Student: Which surface of the target, a DUF982 domain-containing protein from an unclassified Mesorhizobium, does this antibody Fv cover?

Target: MSGIAYPGDLALLKQVFDRVCAEAGISVSSEQAERLSMTAMALFSDGEFDEAVLYERLRLVARSLPRKDRA

Starting design: VH: QVQLKESGPGLVAPSQSLSITCTVSGFSLTDYVDHWVRQPPGKGLEWLGVINGSGGKNYNSALMSRVSISKDNSKSQVFLKMKSLQTDDTAMYYCARVFISVIDGTYGMDYWGQGTSVTVSS VL: QAVVTQESALTTSPGETVTLTCRSSTGAVTTSNYPNWVQEKPDHLFTGLIGGTSNRFPGVPARFSGSLIGDKAALTITGAQTEDEAIYFCALFYDRNWVFGGGTKLTVL

Structure prediction before any mutation:
């Protein structure tokens, strides 16, 4: 069963999200960050809070994004 | 445009059950979290429960024996059911969307429905 | 059971700064309570303002700001306007439950 999307779980998701952006060179103000955040929001809303699963899912999406806004 | 609209029975007899439907538009229930909240006349707000995108749910611990939340993603509808109503269950009932931004860590109830009035009266 | 307490009423004037507070019976309010602020206008028009201490929802005017002041959550309206006359609710998250305060009626003369 997926867990409930509680606000405390957002802190973990944000930590993973920020890590993935940093590793992929994605600026948090970029179009790529916005698109990646849509995946993160869907995972959060579905109650997926396992750190390793979140990291791997977001990392794979980040690698598939266009690289035009990376630093 | 994000909209939520509640529809309920208006008047319910004591000891009977309540069913309210929240119809949403402008967003997908699979991607968002939704809350139910009520406001008794002349009083503050009381959180009733939550349902997430995958259908996971939790209820206010004081009411959990009487409250049930479900949804139909294909119809864009969220349902609140309460049993064993008493006169102090008279209230405006609201559904609200939870806005989430992982970028800045925002979590909260941004869009609310207009509410539906439920009166429990003998 | 946690109780969340707000001022019953506050009065301000256009252009002034006013701060509404939100106190927890269990102790100091922290960011882990994800303080939410919601505005109620006639007739039962609820609009979210703040979702988690200081985070404004998109489209919320910049004059609304959220913070922690001492052991309370706070909503500050910098340069209050007549349309800000409303009832303001805070909500705090406790483990698995949200608890709302009683609401503050703000009058803007």
């Amino acid at each position: 069963m997926s867990g409930i999307a509680y606000p405390g779980d957002l802190a973990l998701l944000k930590q993973v999200f920020d890590r993935v952006c940093a590793e992929a060179g994605i600026s948090v103000s970029s179009e790529q960050a916005e698109r990646l955040s849509m995946t993160a929001m869907a995972l959060f809303s579905d109650g997926e809070f396992d750190e390793a699963v979140l990291y791997e899912r977001l990392r794979l999406v980040a690698r598939s994004l266009p690289r035009k806004d990376r630093a | 445009q994000v909209q939520l609209k509640e529809s309920g029975p208006g008047l319910v007899a004591p000891s009977q059950s309540l069913s309210i439907t929240c119809t949403v538009s402008g967003f997908s229930l699979t991607d968002y979290v939704d809350h139910w909240v009520r406001q008794p006349p002349g009083k503050g707000l009381e959180w009733l429960g939550v349902i997430n995108g995958s259908g996971g749910k939790n209820y206010n611990s004081a009411l959990m024996s009487r409250v049930s939340i479900s949804k139909d993603n294909s119809k864009s509808q969220v349902f609140l059911k309460m049993k064993s109503l008493q006169t102090d269950d008279t209230a405006m009932y609201y559904c609200a969307r939870v806005f989430i931004s992982v970028i800045d860590g925002t979590y909260g109830m941004d869009y609310w429905g207009q509410g539906t009035s439920v009166t429990v009266s003998s | 059971q946690a109780v969340v307490t707000q001022e019953s009423a506050l009065t301000t004037s256009p252009g002034e700064t006013v701060t509404l507070t939100c106190r927890s019976s269990t102790g100091a309010v922290t960011t882990s309570n994800y303080p939410n602020w919601v505005q109620e206008k006639p007739d039962h028009l609820f609009t979210g303002l703040i979702g988690g201490t200081s985070n404004r929802f998109p489209g919320v005017p910049a004059r609304f700001s959220g913070s922690l002041i001492g052991d309370k959550a706070a909503l500050t309206i910098t340069g209050a306007q007549t349309e800000d006359e409303a009832i303001y609710f805070c909500a705090l998250f406790y483990d698995r439950n949200w608890v709302f305060g009683g609401g503050t009626k703000l009058t803007v003369l």

Tutor: It covers the N-terminal segment and a largely nonpolar helical patch including L10, F17 and M41. H: and L: mark the antibody's heavy and light chains, each numbered sequentially; unprefixed residues are the target's. All structures and binding effects here come from computation, not measurement.

Student: Would the first trial, H:T30F, H:S54D and H:I100P, leave binding unaffected?

Tutor: No, predicted binding drops. H:D54 gains contact with M1 and S2, but H:F30 only grazes the target. H:P100 keeps the isoleucine's partners, while H:V102 loses L10. Proline may constrain CDR-H3 unfavorably.

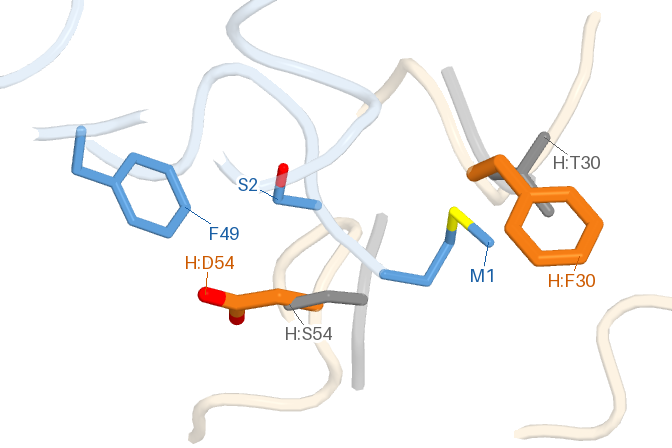
H:S54D and H:T30F near M1, S2 and F49, with old side chains gray, new ones orange and target residues blue. Dashes in these pictures mark polar contacts in a single prediction; the text counts only contacts that most of the models share.

Student: Say whether H:I100L with H:Y107L raises binding.

Tutor: It doesn't; predicted binding falls. H:L100 adds F44, but H:L107 loses the tyrosine's packing against A5 and Y6 and its hydrogen bond to A5's backbone. An aromatic ring probably covers this stretch better.

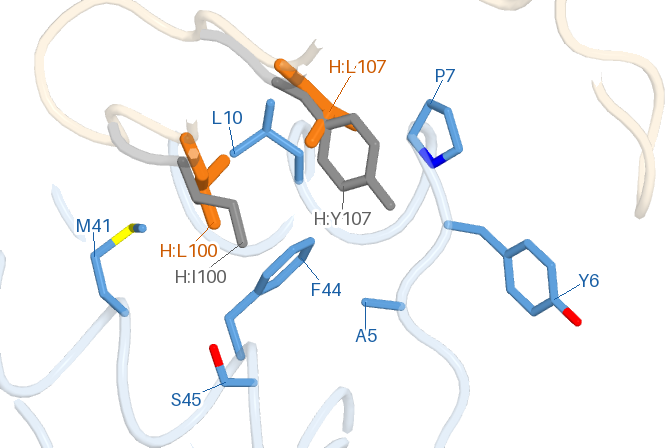
H:Y107L and H:I100L near A5, Y6, P7 and F44.

Student: Are H:S101I, L:Y34F and L:F93I together predicted to strengthen or weaken binding?

Tutor: To weaken it greatly. Originally H:S101 brushes L10, both light-chain rings meet P7, and L:F93 also meets Y6. The variant has no reliable modelled placement, so contacts cannot explain the loss.

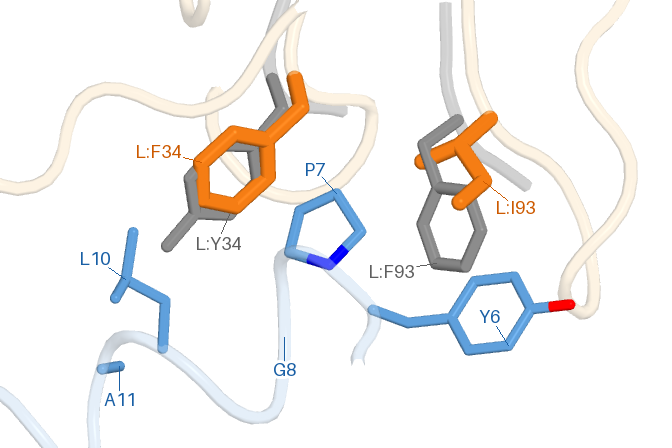
L:Y34F and L:F93I near Y6 and P7.

Student: Would H:D31Y, H:D104L and H:Y107E be expected to raise or lower binding?

Tutor: Lower it, most likely. H:Y31 newly reaches A42 and S45, while H:L104 loses a faint K14 contact. H:E107 gains F44 but gives up A5 and Y6, and its charge probably suits these nonpolar surroundings poorly.

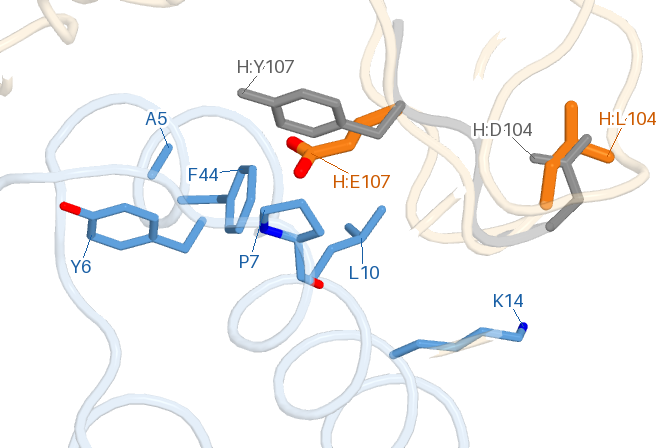
H:Y107E and H:D104L near A5, Y6, K14 and F44.

Student: Would the antibody bind better or worse after H:V50F and H:G56S?

Tutor: Better, by prediction, so both swaps enter the baseline, our best design so far. In CDR-H2, H:F50 rests against A5 and Y6, plausibly filling space the valine leaves empty. H:S56, like the glycine, makes no lasting contact. H:N52 gains a hydrogen bond to I4's backbone.

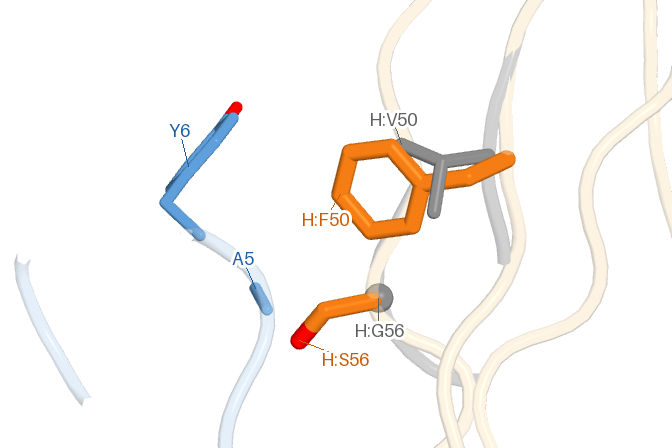
H:V50F and H:G56S with A5 and Y6.

Student: Does the H:V102I, L:R96M variant gain or lose affinity against that baseline?

Tutor: Neither; predicted affinity is about the same, so the baseline stays. H:I102 keeps L10, L13, F17 and M41 and adds K14 and S37. Methionine meets Y6 as arginine does. Both swaps preserve the existing packing.

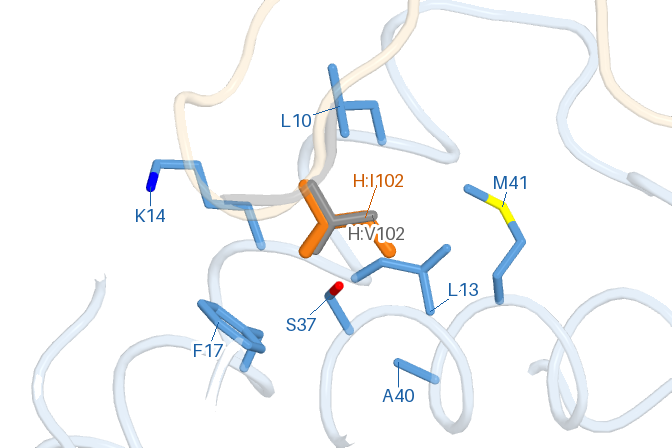
H:V102I among L10, L13, F17 and M41.

Student: Is it true that H:N58G with L:Y34F would leave binding unaffected?

Tutor: Yes, essentially unaffected in the prediction, and neither is kept. Glycine gives up the hydrogen bond to Y6, while L:F34 retains P7 and adds A11. Either both matter little or they offset each other.

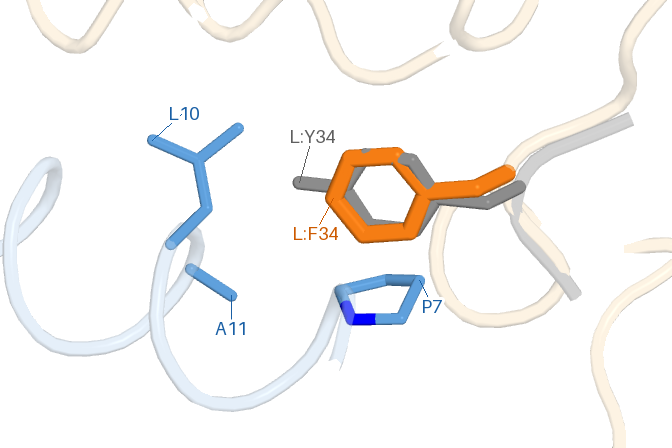
L:Y34F beside P7, L10 and A11.

Student: Do H:G55H and H:V102F raise binding?

Tutor: They don't; predicted binding falls steeply. Position H:55 stays out of contact. H:F102 touches the same residues as the isoleucine variant, but H:I103 loses S37, H:Y107 loses L10 and H:S54 loses M1. The ring may crowd its neighbors, or CDR-H2 may need its glycine.

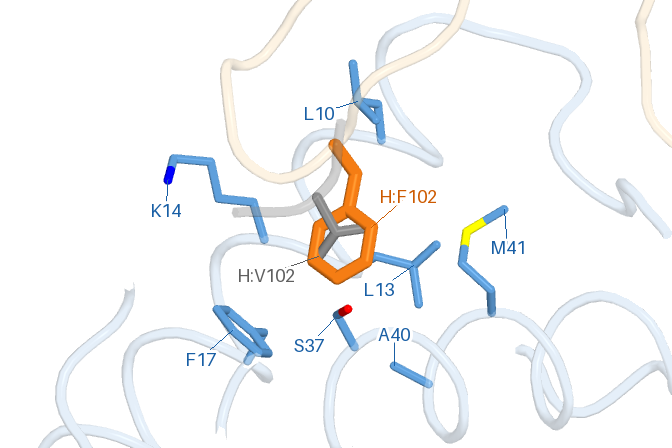
H:V102F among L10, L13, F17 and M41.

Student: Is the H:S54A, H:Y107W variant predicted to bind more strongly or more weakly?

Tutor: More strongly, and it becomes the baseline. H:A54 loses the serine's M1 contact but bonds backbone to backbone with S2. H:W107 covers I4 through P7 and L10, like the tyrosine, without the hydrogen bond to A5. Broad aromatic packing may matter more than that bond.

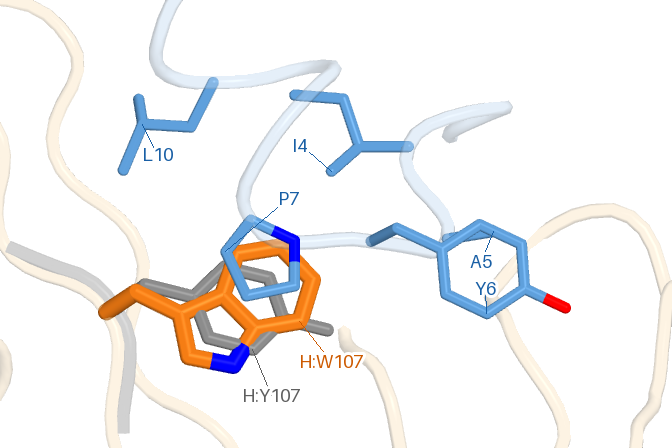
H:Y107W against I4, A5, Y6, P7 and L10.

Student: Should H:A54T, H:V102Q and L:D95E raise or lower binding?

Tutor: Lower it sharply, most likely. H:T54 adds contact with S2, and L:95 still only skims Y6. H:Q102 hydrogen-bonds to S37, but placing a polar amide among L10, L13, F17 and M41 probably costs more than that bond repays.

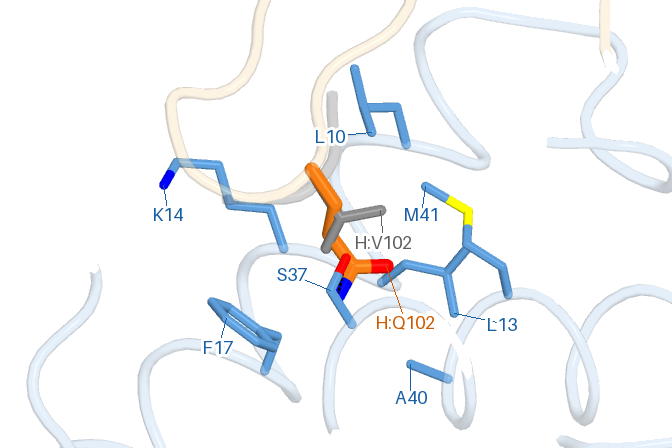
H:V102Q among L10, F17, S37 and M41.

Student: Better or worse after H:N52K, H:G53S and H:D104Y?

Tutor: Much worse, the prediction says. H:S53 and H:Y104 make only glancing contacts, as before. H:K52 touches A5 but loses the asparagine's hydrogen bonds to the G3 and I4 backbone, and H:W107 loses I4 and Y6. The short amide seems to help position this segment.

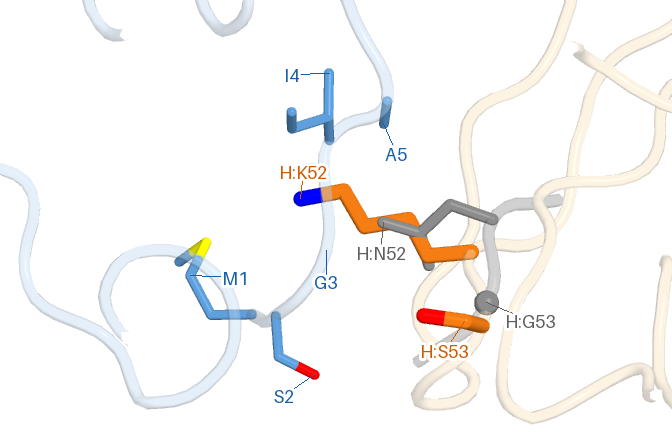
H:N52K and H:G53S beside M1 through A5.

Student: Explain whether H:I100M, H:D104S and L:F93N gain or lose affinity.

Tutor: They gain predicted affinity, and all join the baseline. H:M100 keeps I4 but loses L10, L:N93 keeps P7 but loses Y6, and H:S104 grazes K14 as the aspartate does. These contacts don't explain the gain.

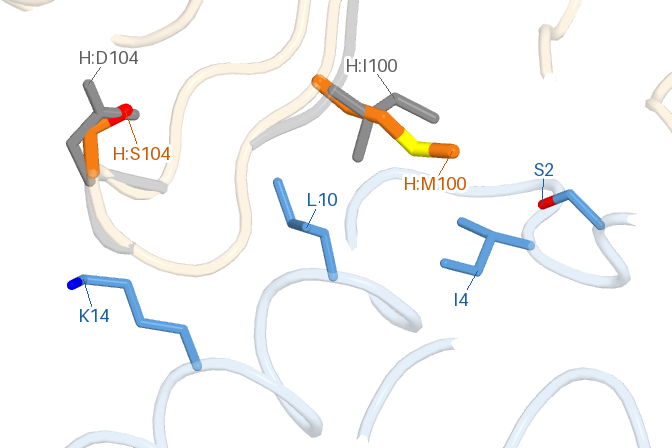
H:I100M and H:D104S near I4, L10 and K14.

Student: Would H:G53V, L:D95A and L:R96N leave binding unchanged?

Tutor: No, predicted binding drops heavily. L:N96 retains Y6, while H:V53 and L:A95 lose marginal contacts. H:T30 releases M1 and S2, and H:N52 trades its G3 bond for S2. Replacing glycine may reshape CDR-H2 and displace the target's N-terminus.

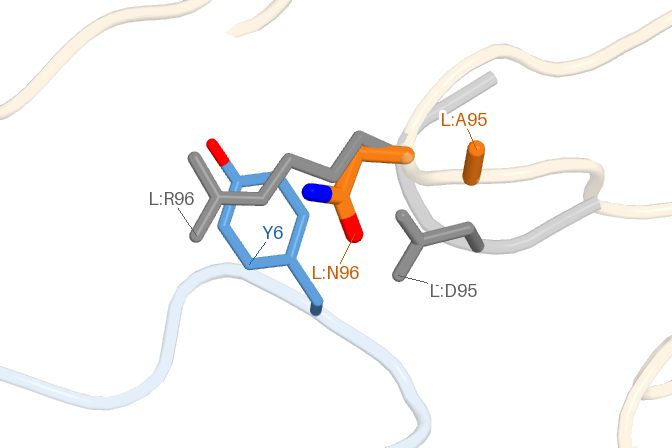
L:R96N and L:D95A near Y6.

Student: Say whether H:T30I, H:I103F and L:W98N raise binding.

Tutor: They don't; the predicted loss is large. H:I30 keeps the threonine's contacts, and H:F103 keeps the isoleucine's and adds A33. L:N98, however, loses P7. Proline packs well against aromatic rings, so removing tryptophan is a plausible cause.

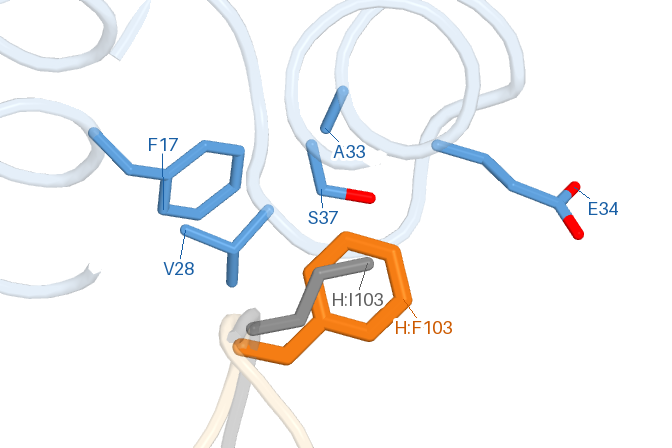
H:I103F near F17, A33, E34 and S37.

Student: Are H:T30N and H:G105W predicted to strengthen or weaken binding?

Tutor: To weaken it considerably. H:W105 lies against L10, A11 and K14, where glycine hardly reaches. But H:N30 loses M1 and S2, H:N52 loses G3 and A5, and H:A54 loses its backbone bond to S2. The added packing apparently cannot offset that disturbance.

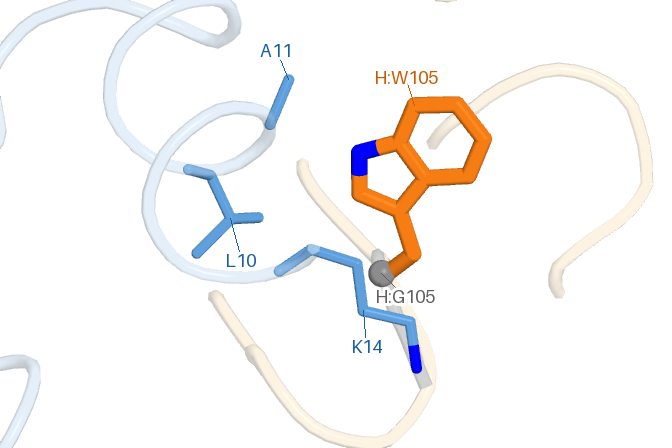
H:G105W beside L10, A11 and K14.

Student: Would you expect H:N52I, H:A54Y and H:T106D to raise or lower binding?

Tutor: Lower it substantially, most likely. H:I52 touches G3 and A5, but its side chain cannot hydrogen-bond. H:Y54 leaves S2 for S45, H:T30 loses M1 and S2, and H:106 still just brushes L10. The lost backbone bonds probably matter.

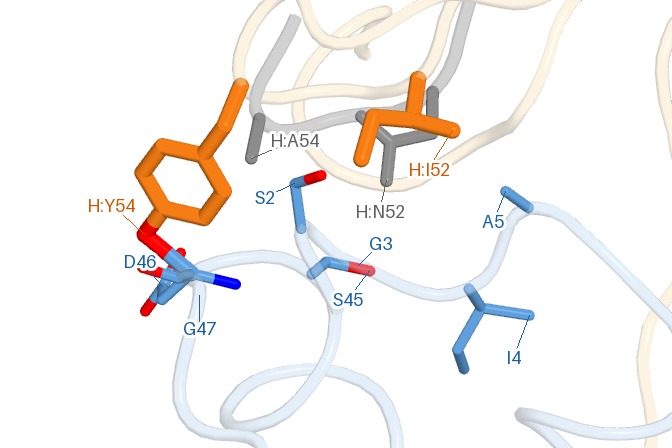
H:N52I and H:A54Y near S2, G3, A5 and S45.

Student: Would it bind better or worse with H:D31S, H:N52Y and H:A54S?

Tutor: Far worse, as modelled. H:Y52 meets S2 and A5 without the bonds to G3 and I4, both serines lose touch with S2, and H:W107 loses I4 and Y6. Again, packing seems a poor substitute for the asparagine's hydrogen bonds.

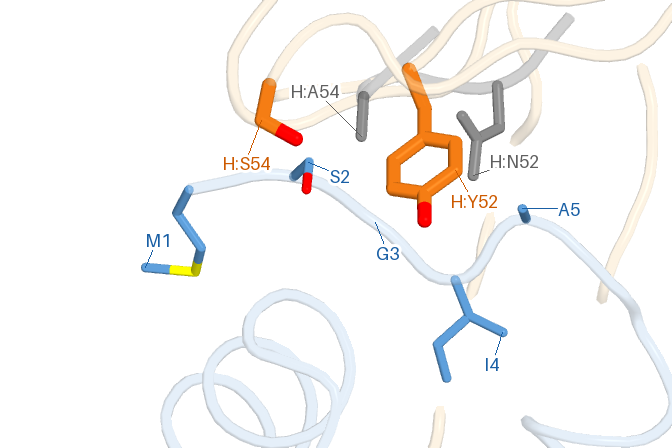
H:N52Y and H:A54S beside M1 through A5.

Student: Is affinity gained or lost with H:F50V, H:I103L and L:Y34N?

Tutor: Predicted affinity falls a long way. H:L103 keeps its partners and adds A33, and L:N34 still meets P7. H:V50 keeps Y6 but loses A5, while H:T30 loses M1 and S2 and H:N52 loses G3. The phenylalanine may help seat that whole segment.

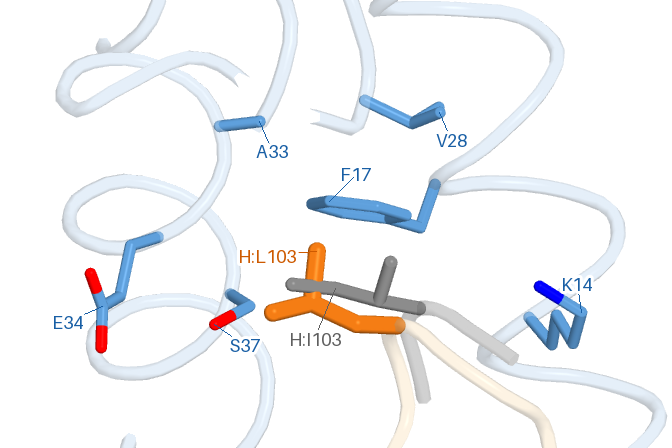
H:I103L near F17, A33, E34 and S37.

Student: Which design is best overall?

Tutor: The one carrying H:V50F, H:S54A, H:G56S, H:I100M, H:D104S, H:Y107W and L:F93N. It has a confidently modelled interface and is predicted to bind far better than the start.

Final design: VH: QVQLKESGPGLVAPSQSLSITCTVSGFSLTDYVDHWVRQPPGKGLEWLGFINGAGSKNYNSALMSRVSISKDNSKSQVFLKMKSLQTDDTAMYYCARVFMSVISGTWGMDYWGQGTSVTVSS VL: QAVVTQESALTTSPGETVTLTCRSSTGAVTTSNYPNWVQEKPDHLFTGLIGGTSNRFPGVPARFSGSLIGDKAALTITGAQTEDEAIYFCALNYDRNWVFGGGTKLTVL

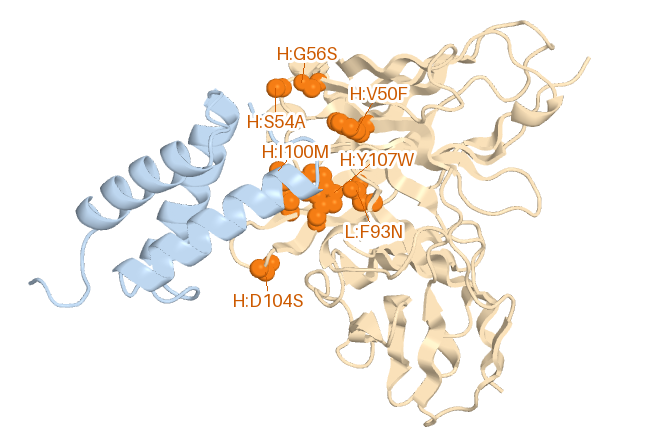
The final complex, with the target pale blue, the binder pale orange and changed side chains as orange spheres.

Student: So what does this target want?

Tutor: Since swaps come in groups, single-position lessons are inferences. The predictions favor hydrogen bonds to the exposed N-terminal backbone, from asparagine at H:52 and the backbones of H:T30 and a small H:A54. They favor aromatic cover over I4 through P7, from H:F50, H:W107 and L:W98. The helical patch suits medium aliphatic side chains: valine or isoleucine at H:102, and H:I103 against F17, with its backbone bonded to K14.

They argue against replacing H:N52, a polar or bulky H:102, a nonaromatic H:107, and probably larger residues in place of H:G53, H:G55 or H:G105. New contacts seem to offer little when the hold on the N-terminal segment is disturbed.